The site on this STAS domain-containing protein from Tumebacillus poses a mixed chemical problem. A helix presents an aspartate among hydrophobic side chains, while the neighbouring loops offer prolines, lysines and bare backbone. A binder has to cover the nonpolar surface and still find partners for the polar groups it takes out of water.

The target sequence is: MLQYRLDVDTNRIYGERAEEILSSQHTHSLERLLPLTKPGFTVLIDLSKLNPEHLTLLTDNHPILLDYGVKRCAYLSSDYGTLGVLMKELRKRVAPPVERGYFTRRHDALRFLIEEKVEYAQ

The starting binder is a nanobody: QVQLVESGGGLVQAGGSLRLSCAASGFTSGIRMRYWYRQAPGKEREWVAAIYLGRDYTEYADSVKGRFTISRDNAKNTVYLQMNSLKPEDTAVYYCYVGYEGEYWGQGTQVTVSA

The two are predicted to dock like this:
Amino acid sequence: MLQYRLDVDTNRIYGERAEEILSSQHTHSLERLLPLTKPGFTVLIDLSKLNPEHLTLLTDNHPILLDYGVKRCAYLSSDYGTLGVLMKELRKRVAPPVERGYFTRRHDALRFLIEEKVEYAQ
Amino acid sequence: QVQLVESGGGLVQAGGSLRLSCAASGFTSGIRMRYWYRQAPGKEREWVAAIYLGRDYTEYADSVKGRFTISRDNAKNTVYLQMNSLKPEDTAVYYCYVGYEGEYWGQGTQVTVSA
């Protein structure tokens, strides 16, 4: 089961397996955190140790993320199979403005969420 | 009960302008984000513009930046897409979308831009 937290300073929601979050005092349901975000927020979800049936729940939450104005989602797993299944399921949803990235390393996921689209001056 | 209704489509020559409207009704609480998408024949539906109804926040696809402007009239629960400097490539069915309590699409309004 995923647990969520919001970093208000970065306007970013983190989701990860509950057993990896020490103490539940700082975790909340996605429903409770979304009102505290600003439009343009980003999401990082660590899928390590999740099974494929949990991935369907992630795709079902896609419309509410759009309602609050999510801009980028990064999905992290050491298992390429898990990322492939999620990618396939999310392609059934509407695409931009939500940029989605799939990563095996946390650094790459965070870099993706921090980078802004650069409009070149030509 | 829940409805999104687009209007304002039509036939226009390249370089012309159109203004689309999306009226929302039947939602039990306020919609936060409203999106415009479009779909040309034989192509996938693509995002065009988005607006947050609670504060200043708009986004545009690169292909329409500087030509299209999204705006709102919260009293009418309506969002507008002002389309200027239209090109034949803008020809598509334009759809309004919200993610509130599920996925809701309007039925679309056709925009045709002739050379």

All structures and binding effects here are computed estimates that would need checking at the bench. Numbering is sequential along each chain, with no antibody scheme. A script picks the substitutions, and each design is built on and compared with the best so far, which I call the reference.

In the first design, Arg32→Leu, Tyr97→Ile and Gly102→Leu appear to compromise predicted binding severely. In the starting binder, CDR1 Arg32 forms a salt bridge with target Asp67 and a hydrogen bond with target Tyr68. In CDR3, Tyr97 rests on target Leu66 and Gly102 grazes target Pro63. Leucine cannot replace arginine's polar interactions, but the variant has no reliable pose, so the cause is uncertain.

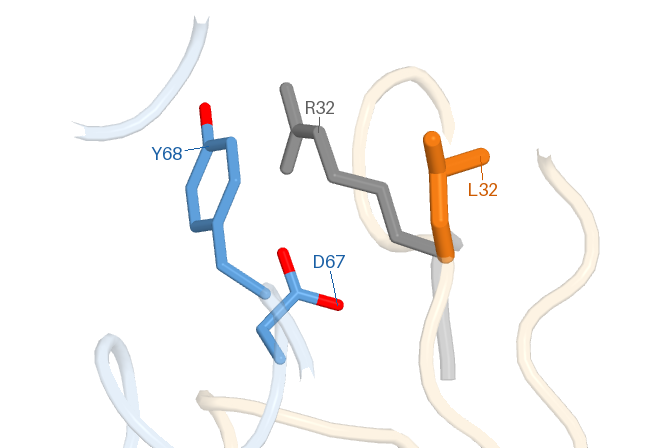
Arg32→Leu is overlaid on the earlier pose near Asp67 and Tyr68, with the old side chain gray, the new one orange and target residues blue. Each close-up shows one of several predicted models, with close polar atoms joined by dashes; only those that persist from model to model count as bonds in the text.

Following Tyr52→His and Tyr100→Leu, the binder is predicted to bind more strongly. In CDR2, His52 lies against target Pro39 as the tyrosine did. In CDR3, Leu100 keeps the contact with target Asp67 and adds a main-chain hydrogen bond to the backbone of target Ile64. Leucine may let the loop settle closer to the helix, though neither substitution is tested alone. Both are carried forward in the new reference.

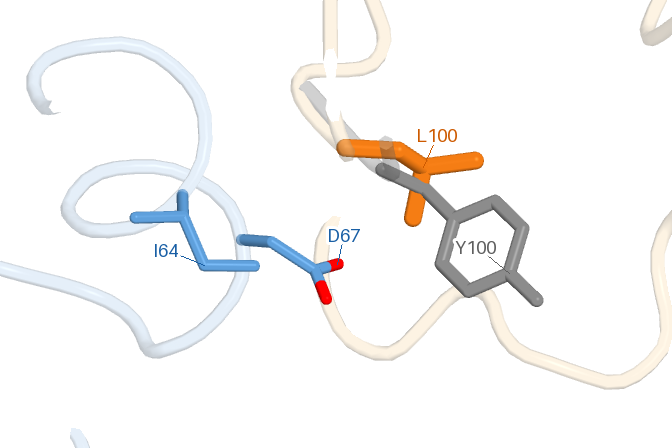
Tyr100→Leu is shown with target Ile64 and Asp67.

The variant with Ser29→Glu, Arg32→His and Arg34→Val, all in CDR1, is modelled to bind more strongly than the reference. His32 trades the salt bridge to target Asp67 for a side-chain hydrogen bond, retaining its backbone bond and its packing against target Asp67 and Tyr68. Binder positions 29 and 34 make no lasting contact before or after, and binder Tyr37 leaves target Ala95. These contacts do not obviously explain the gain. All three substitutions join the reference.

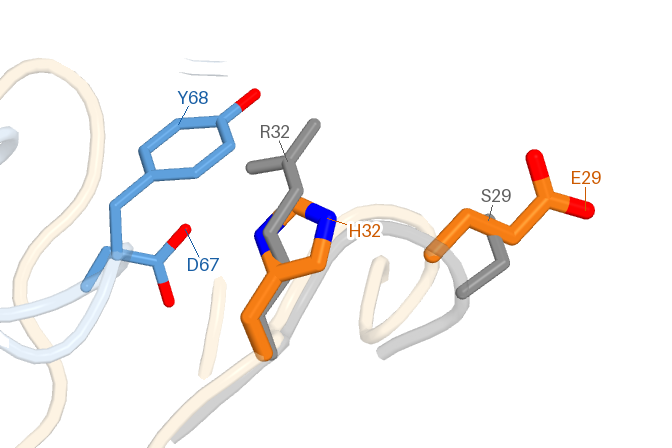
Arg32→His and Ser29→Glu are shown with target Asp67 and Tyr68.

Gly30→Asn and Gly99→Lys are expected to lower affinity sharply. Both binder glycines skim target Asp67, and Gly99 also skims target Pro63. A lysine near an aspartate looks attractive, yet no dependable pose emerges. Glycine fits tight spaces and unusual backbone angles, either of which these loops may need.

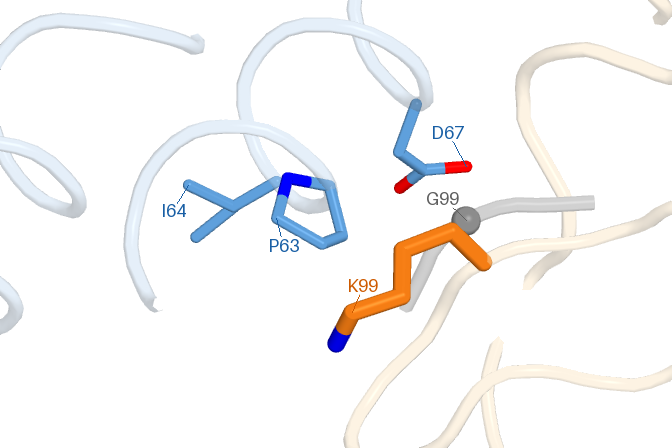
Gly99→Lys is shown with target Pro63, Ile64 and Asp67.

In the modelling, Ile31→His, Glu59→Tyr and Leu100→Ala appear to weaken binding greatly. CDR2 Glu59 forms a salt bridge with target Lys71, whereas Tyr59 leans on target Pro39. The pose shifts, and the binder's framework loses the Tyr37 hydrogen bond to the backbone of target Pro96 and the Trp47 contact with target Val98. Binder positions 31 and 100 make only glancing contact in both reference and variant, so the lost charge pair is a plausible cause.

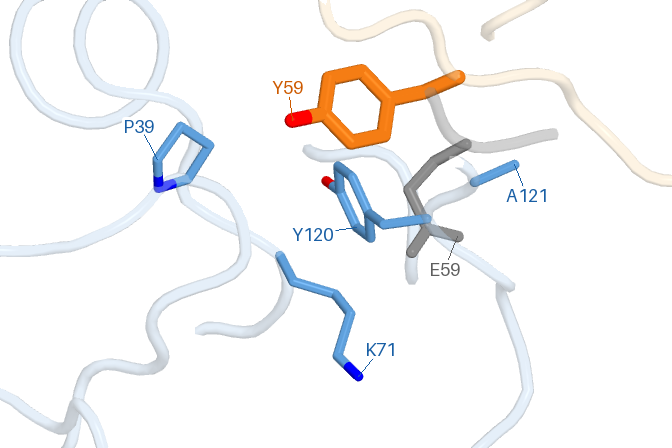
Glu59→Tyr is shown with target Pro39, Lys71, Tyr120 and Ala121.

After Ile31→Glu, Tyr35→Phe and Arg55→Val, predicted binding is far weaker, and the binder cannot be placed reliably. Phenylalanine lacks the hydroxyl with which CDR1 Tyr35 bonds to the backbone of target Leu66. Valine has less reach than CDR2 Arg55, which lies against target Pro39, and binder Glu31 would put a like charge near target Asp67. Any of these could contribute.

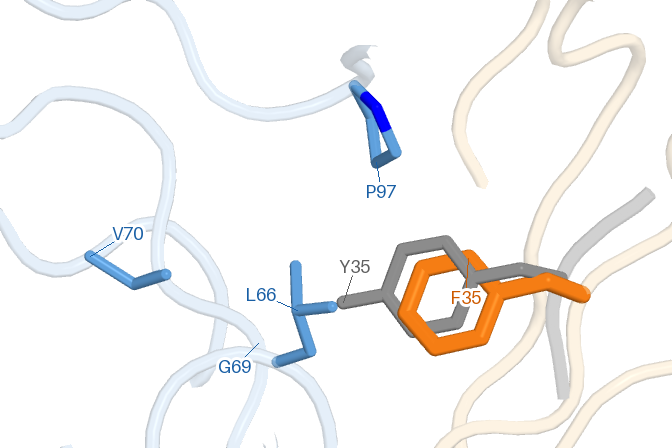
Tyr35→Phe is shown with target Leu66, Gly69, Val70 and Pro97.

The Glu59→Tyr and Leu100→Lys variant is computed to bind far less strongly than the reference. It has no trustworthy pose. Tyrosine again removes the acid that pairs with target Lys71, and a lysine where binder Leu100 brushes target Ile64 and Asp67 brings no rescue. The shared substitution points to the salt bridge without isolating it.

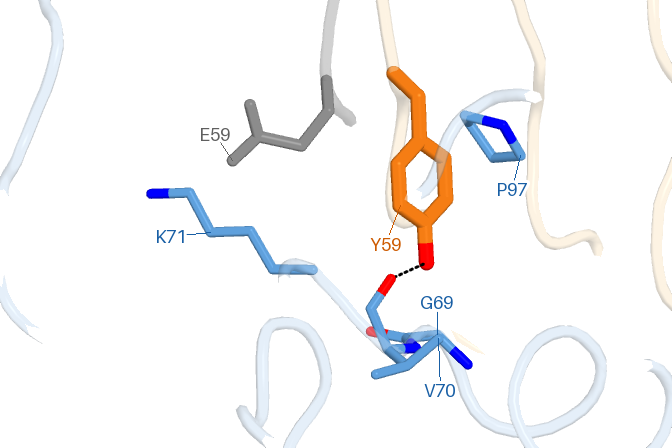
Glu59→Tyr is shown with target Gly69, Val70, Lys71 and Pro97.

His32→Thr and Arg55→Lys are expected to reduce affinity substantially. Binder Thr32 still hydrogen-bonds to target Asp67, but the ring's packing against target Asp67 and Tyr68 is gone, as is a bond from the backbone of binder Met33 to that aspartate. Binder Lys55 meets target Pro39 as arginine did. My reading is that position 32 needs bulk as well as polarity.

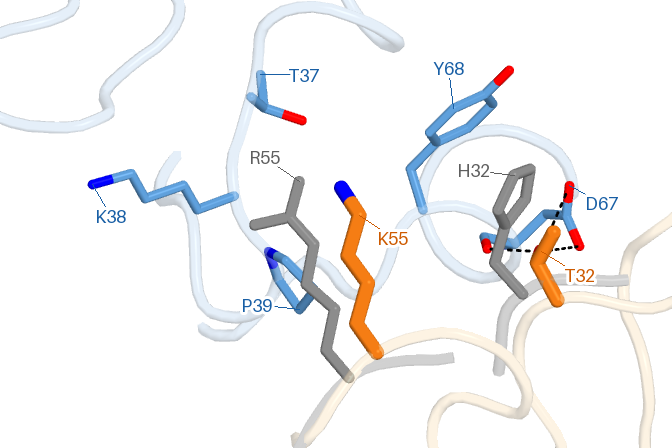
His32→Thr and Arg55→Lys are shown with target Lys38, Pro39, Asp67 and Tyr68.

By the calculation, Gly30→Ala and Tyr97→Ile appear to impair binding badly. Binder Ala30 only grazes target Asp67, like the glycine. Binder Tyr97 spans target Leu66 and Ala95, whereas the shorter isoleucine sits against target Val94 instead. The framework contacts with target Pro96 and Val98 also disappear, despite new packing elsewhere. A large ring may be needed to bridge helix and loop.

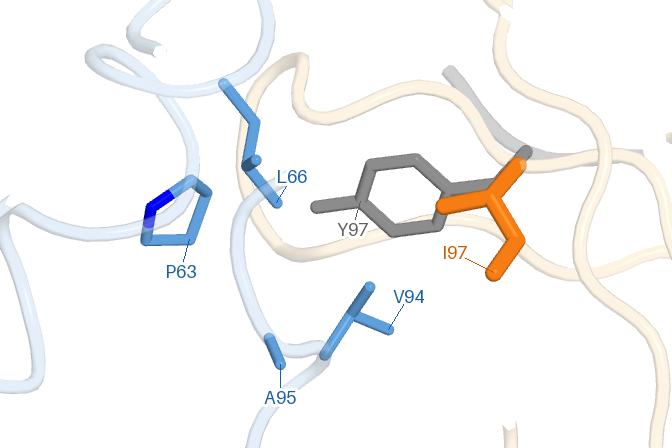
Tyr97→Ile is shown with target Pro63, Leu66, Val94 and Ala95.

With Tyr57→Ile, Gly99→Lys and Gly102→Ser, the binder is predicted to bind much more weakly. CDR2 Tyr57 covers target Pro39 and Gly40, a surface that should suit a flat ring better than a branched chain. Both binder glycines lie close to target Pro63, where side chains might crowd. No credible pose is available to separate these effects.

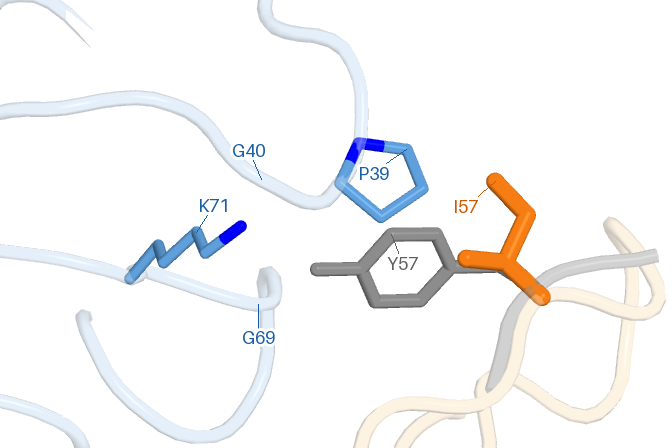
Tyr57→Ile is overlaid on the earlier pose with target Pro39, Gly40, Gly69 and Lys71.

For the Gly30→Arg and Gly99→Ser variant, modelled binding falls far below the reference. Binder Arg30 hardly engages target Asp67, but Ser99 turns a marginal contact into packing against target Pro63 and Asp67, with a hydrogen bond to the proline's backbone. Meanwhile, binder Tyr97 and Glu103 let go of target Ala95, and binder Trp47 leaves target Val98. A local gain can apparently come at the expense of the wider fit.

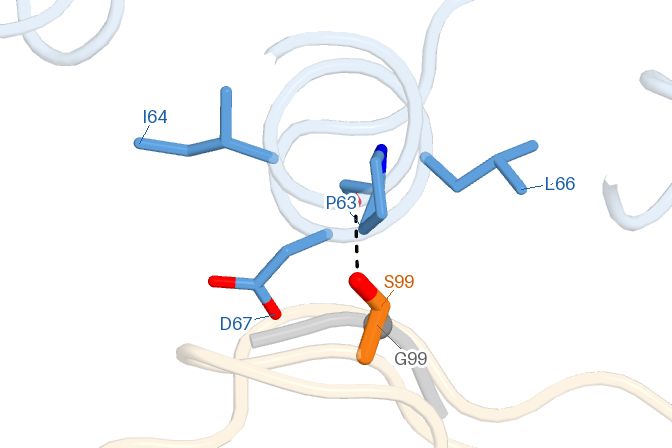
Gly99→Ser is shown with target Pro63, Ile64, Leu66 and Asp67.

Tyr57→His, Tyr97→Phe and Gly99→Tyr are expected to cost a great deal of affinity. The first two keep rings where the reference touches target Pro39, Gly40, Leu66 and Ala95, while the third adds considerable bulk beside target Pro63 and Asp67. I suspect crowding at binder position 99, but there is no dependable pose to check.

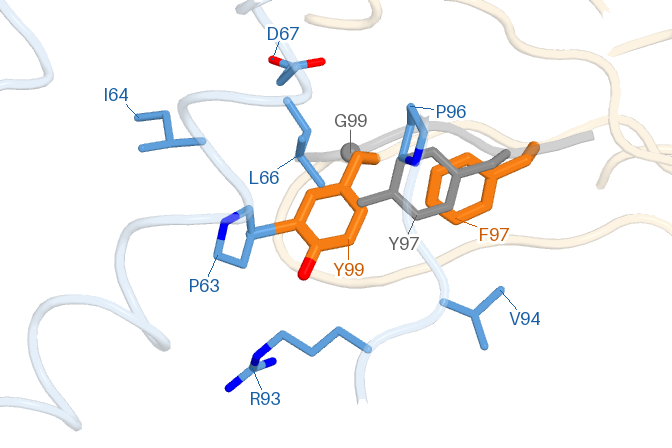
Gly99→Tyr and Tyr97→Phe are shown with target Pro63, Leu66, Asp67 and Val94.

In the prediction, Tyr57→Phe and Leu100→Ile appear to weaken binding. Binder Phe57 still covers target Pro39 and Gly40, and Ile100 touches target Asp67 more fully than leucine did, so the local contacts do not explain the loss. Further away, the binder gives up contacts with target Ala95, Pro96 and Val98 and gains others with target Tyr68, Val94 and Pro97.

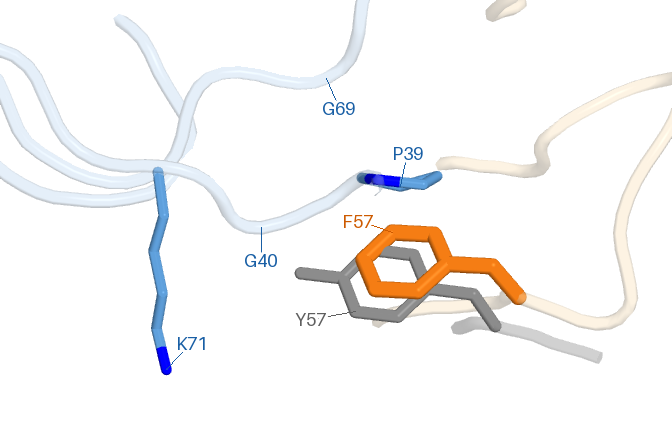
Tyr57→Phe is shown with target Pro39, Gly40, Gly69 and Lys71.

Following Arg55→His and Glu103→Asp, the binder is predicted to bind about as strongly as before. Binder His55 keeps the contact with target Pro39. CDR3 Glu103 lies against target Pro63 and Val94 and bonds to the backbone of target Ala95, while the shorter Asp103 instead forms a salt bridge with target Arg93. That pairing may offset the losses, which include the framework contacts with target Pro96 and Val98. The reference stays unchanged.

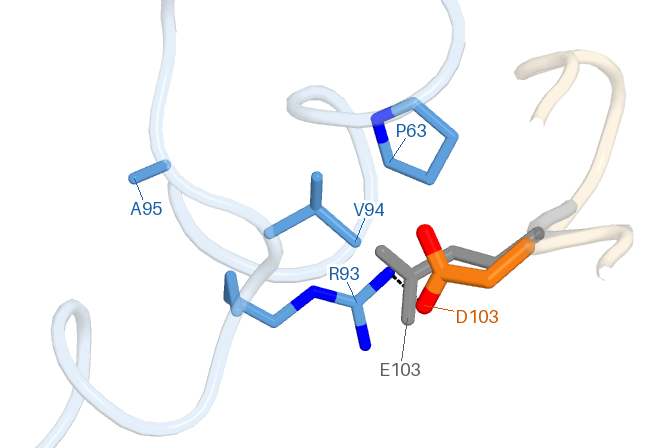
Glu103→Asp is shown with target Pro63, Arg93, Val94 and Ala95.

The variant carrying Glu29→Leu, Ile31→Val and His32→Arg is computed to bind far more weakly than the reference. It yields no reliable pose. In the reference, position 29 has no stable contact, Ile31 brushes target Asp67 and His32 bonds to it. Arginine pairs with that aspartate in the starting binder, so the loss may depend on the surrounding CDR1 sequence.

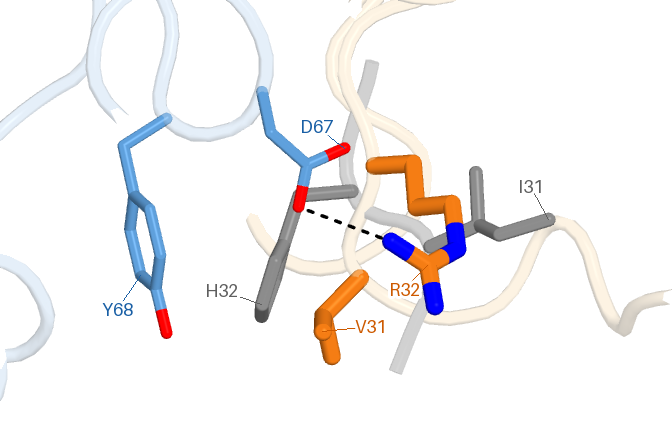
His32→Arg and Ile31→Val are shown with target Asp67 and Tyr68.

Gly30→Thr and Arg55→Lys are expected to lower affinity. Locally little changes, with binder Thr30 skimming target Asp67 and Lys55 staying on target Pro39. Elsewhere, contacts with target Ala95 and Val98 give way to packing against target Val94, Pro96 and Pro97. Replacing the glycine may alter how the binder sits.

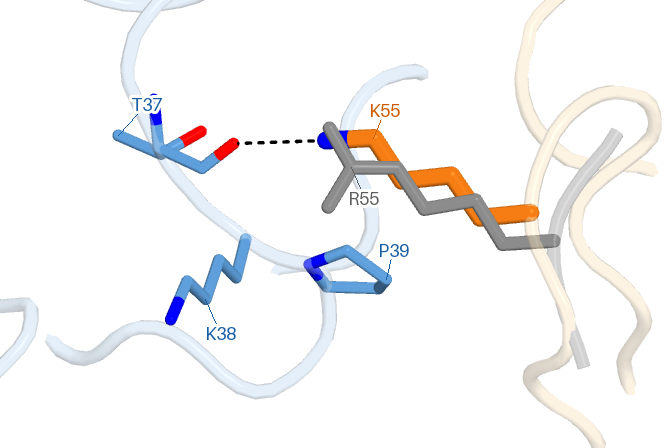
Arg55→Lys is shown with target Thr37, Lys38 and Pro39.

As modelled, Tyr57→Leu, Gly102→Tyr and Glu103→Asp appear to damage binding heavily, leaving no convincing pose. The binder loses its ring over target Pro39 and Gly40, gains bulk near target Pro63, and shortens the acid that reaches target Ala95. Since Asp103 is tolerated alongside His55, the other two substitutions are likelier causes.

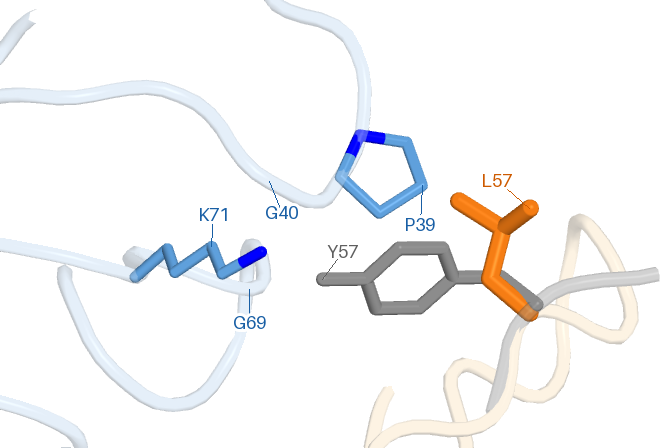
Tyr57→Leu is overlaid on the earlier pose with target Pro39, Gly40, Gly69 and Lys71.

After Tyr35→Arg and Arg55→Lys, predicted binding is roughly unchanged. Binder Arg35 reproduces tyrosine's packing and hydrogen bond at target Leu66 and adds a bond to the backbone of target Val70. Binder Lys55 stays on target Pro39, and binder Tyr37 picks up target Ala95. Quite different side chains seem able to serve at position 35 if they can reach the backbone with a donor. Neither substitution is carried forward.

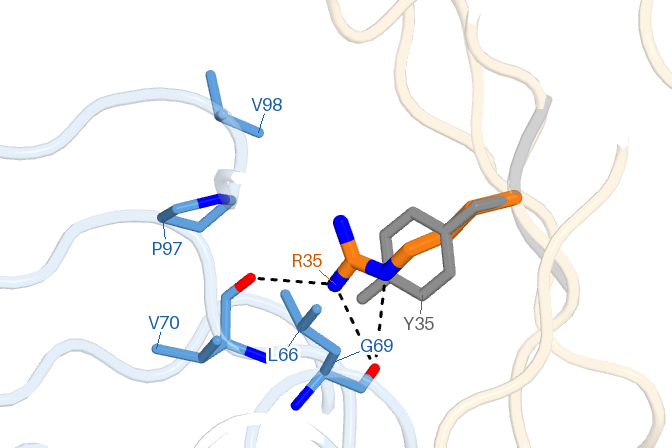
Tyr35→Arg is shown with target Leu66, Gly69, Val70, Pro97 and Val98.

The Tyr97→Ser and Gly102→Leu variant is predicted to bind far less strongly than the reference. Serine keeps none of tyrosine's contact with target Leu66 and Ala95. Binder Leu102 reaches target Leu66, where glycine only grazed target Pro63, but this apparently cannot stand in for the ring. Binder Met33 also loses a hydrogen bond to target Asp67, and packing against target Pro63 and Pro96 falls away.

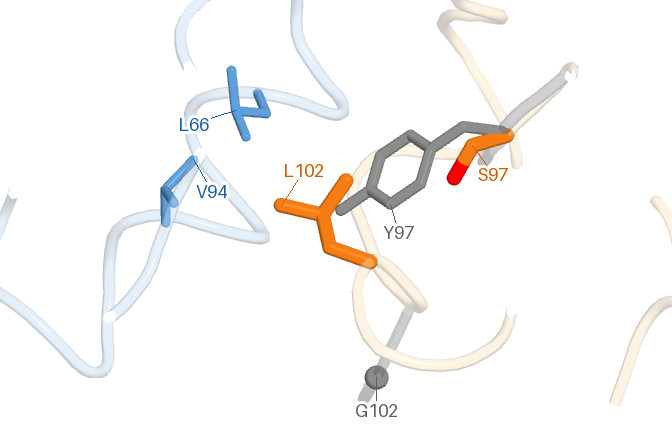
Gly102→Leu and Tyr97→Ser are shown with target Leu66 and Val94, with the old binder overlaid on the new pose.

The best design overall combines Ser29→Glu, Arg32→His, Arg34→Val, Tyr52→His and Tyr100→Leu. It is predicted to bind far more strongly than the starting nanobody, and its interface is modelled with confidence.

Its sequence is: QVQLVESGGGLVQAGGSLRLSCAASGFTEGIHMVYWYRQAPGKEREWVAAIHLGRDYTEYADSVKGRFTISRDNAKNTVYLQMNSLKPEDTAVYYCYVGLEGEYWGQGTQVTVSA

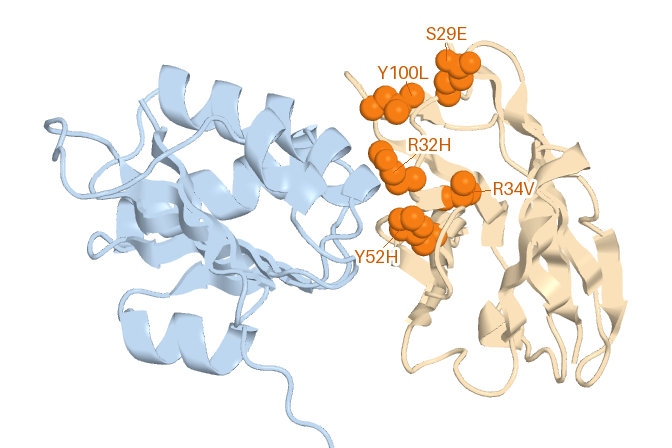
The whole complex is shown with the target pale blue, the binder pale orange and the side chains that differ from the start as orange spheres.

The predictions favor a binder that holds target Asp67 through His32 and the backbone of Met33, with enough side chain at position 32 to lie against target Tyr68. Target Leu66 is best served by a long hydrogen-bond donor at binder position 35, tyrosine or arginine, and by binder Tyr97 bridging to target Ala95. In CDR2, they favor Tyr57 over target Pro39 and Gly40, His52 alongside, and Glu59 opposite target Lys71. Binder position 55 appears to accept arginine, lysine or histidine. Binder Glu103, for which aspartate may also serve, joins framework Tyr37, Trp47 and Trp105 in covering the target loop from Val94 to Val98.

The predictions disfavor side chains in place of binder Gly30, Gly99 or Gly102, small or aliphatic replacements for Tyr57 and Tyr97, and loss of the acid at position 59. These preferences are inferred from substitutions made in combination, and several of the designs predicted to be weaker gain contacts, so weigh any new contact against what the rest of the interface gives up.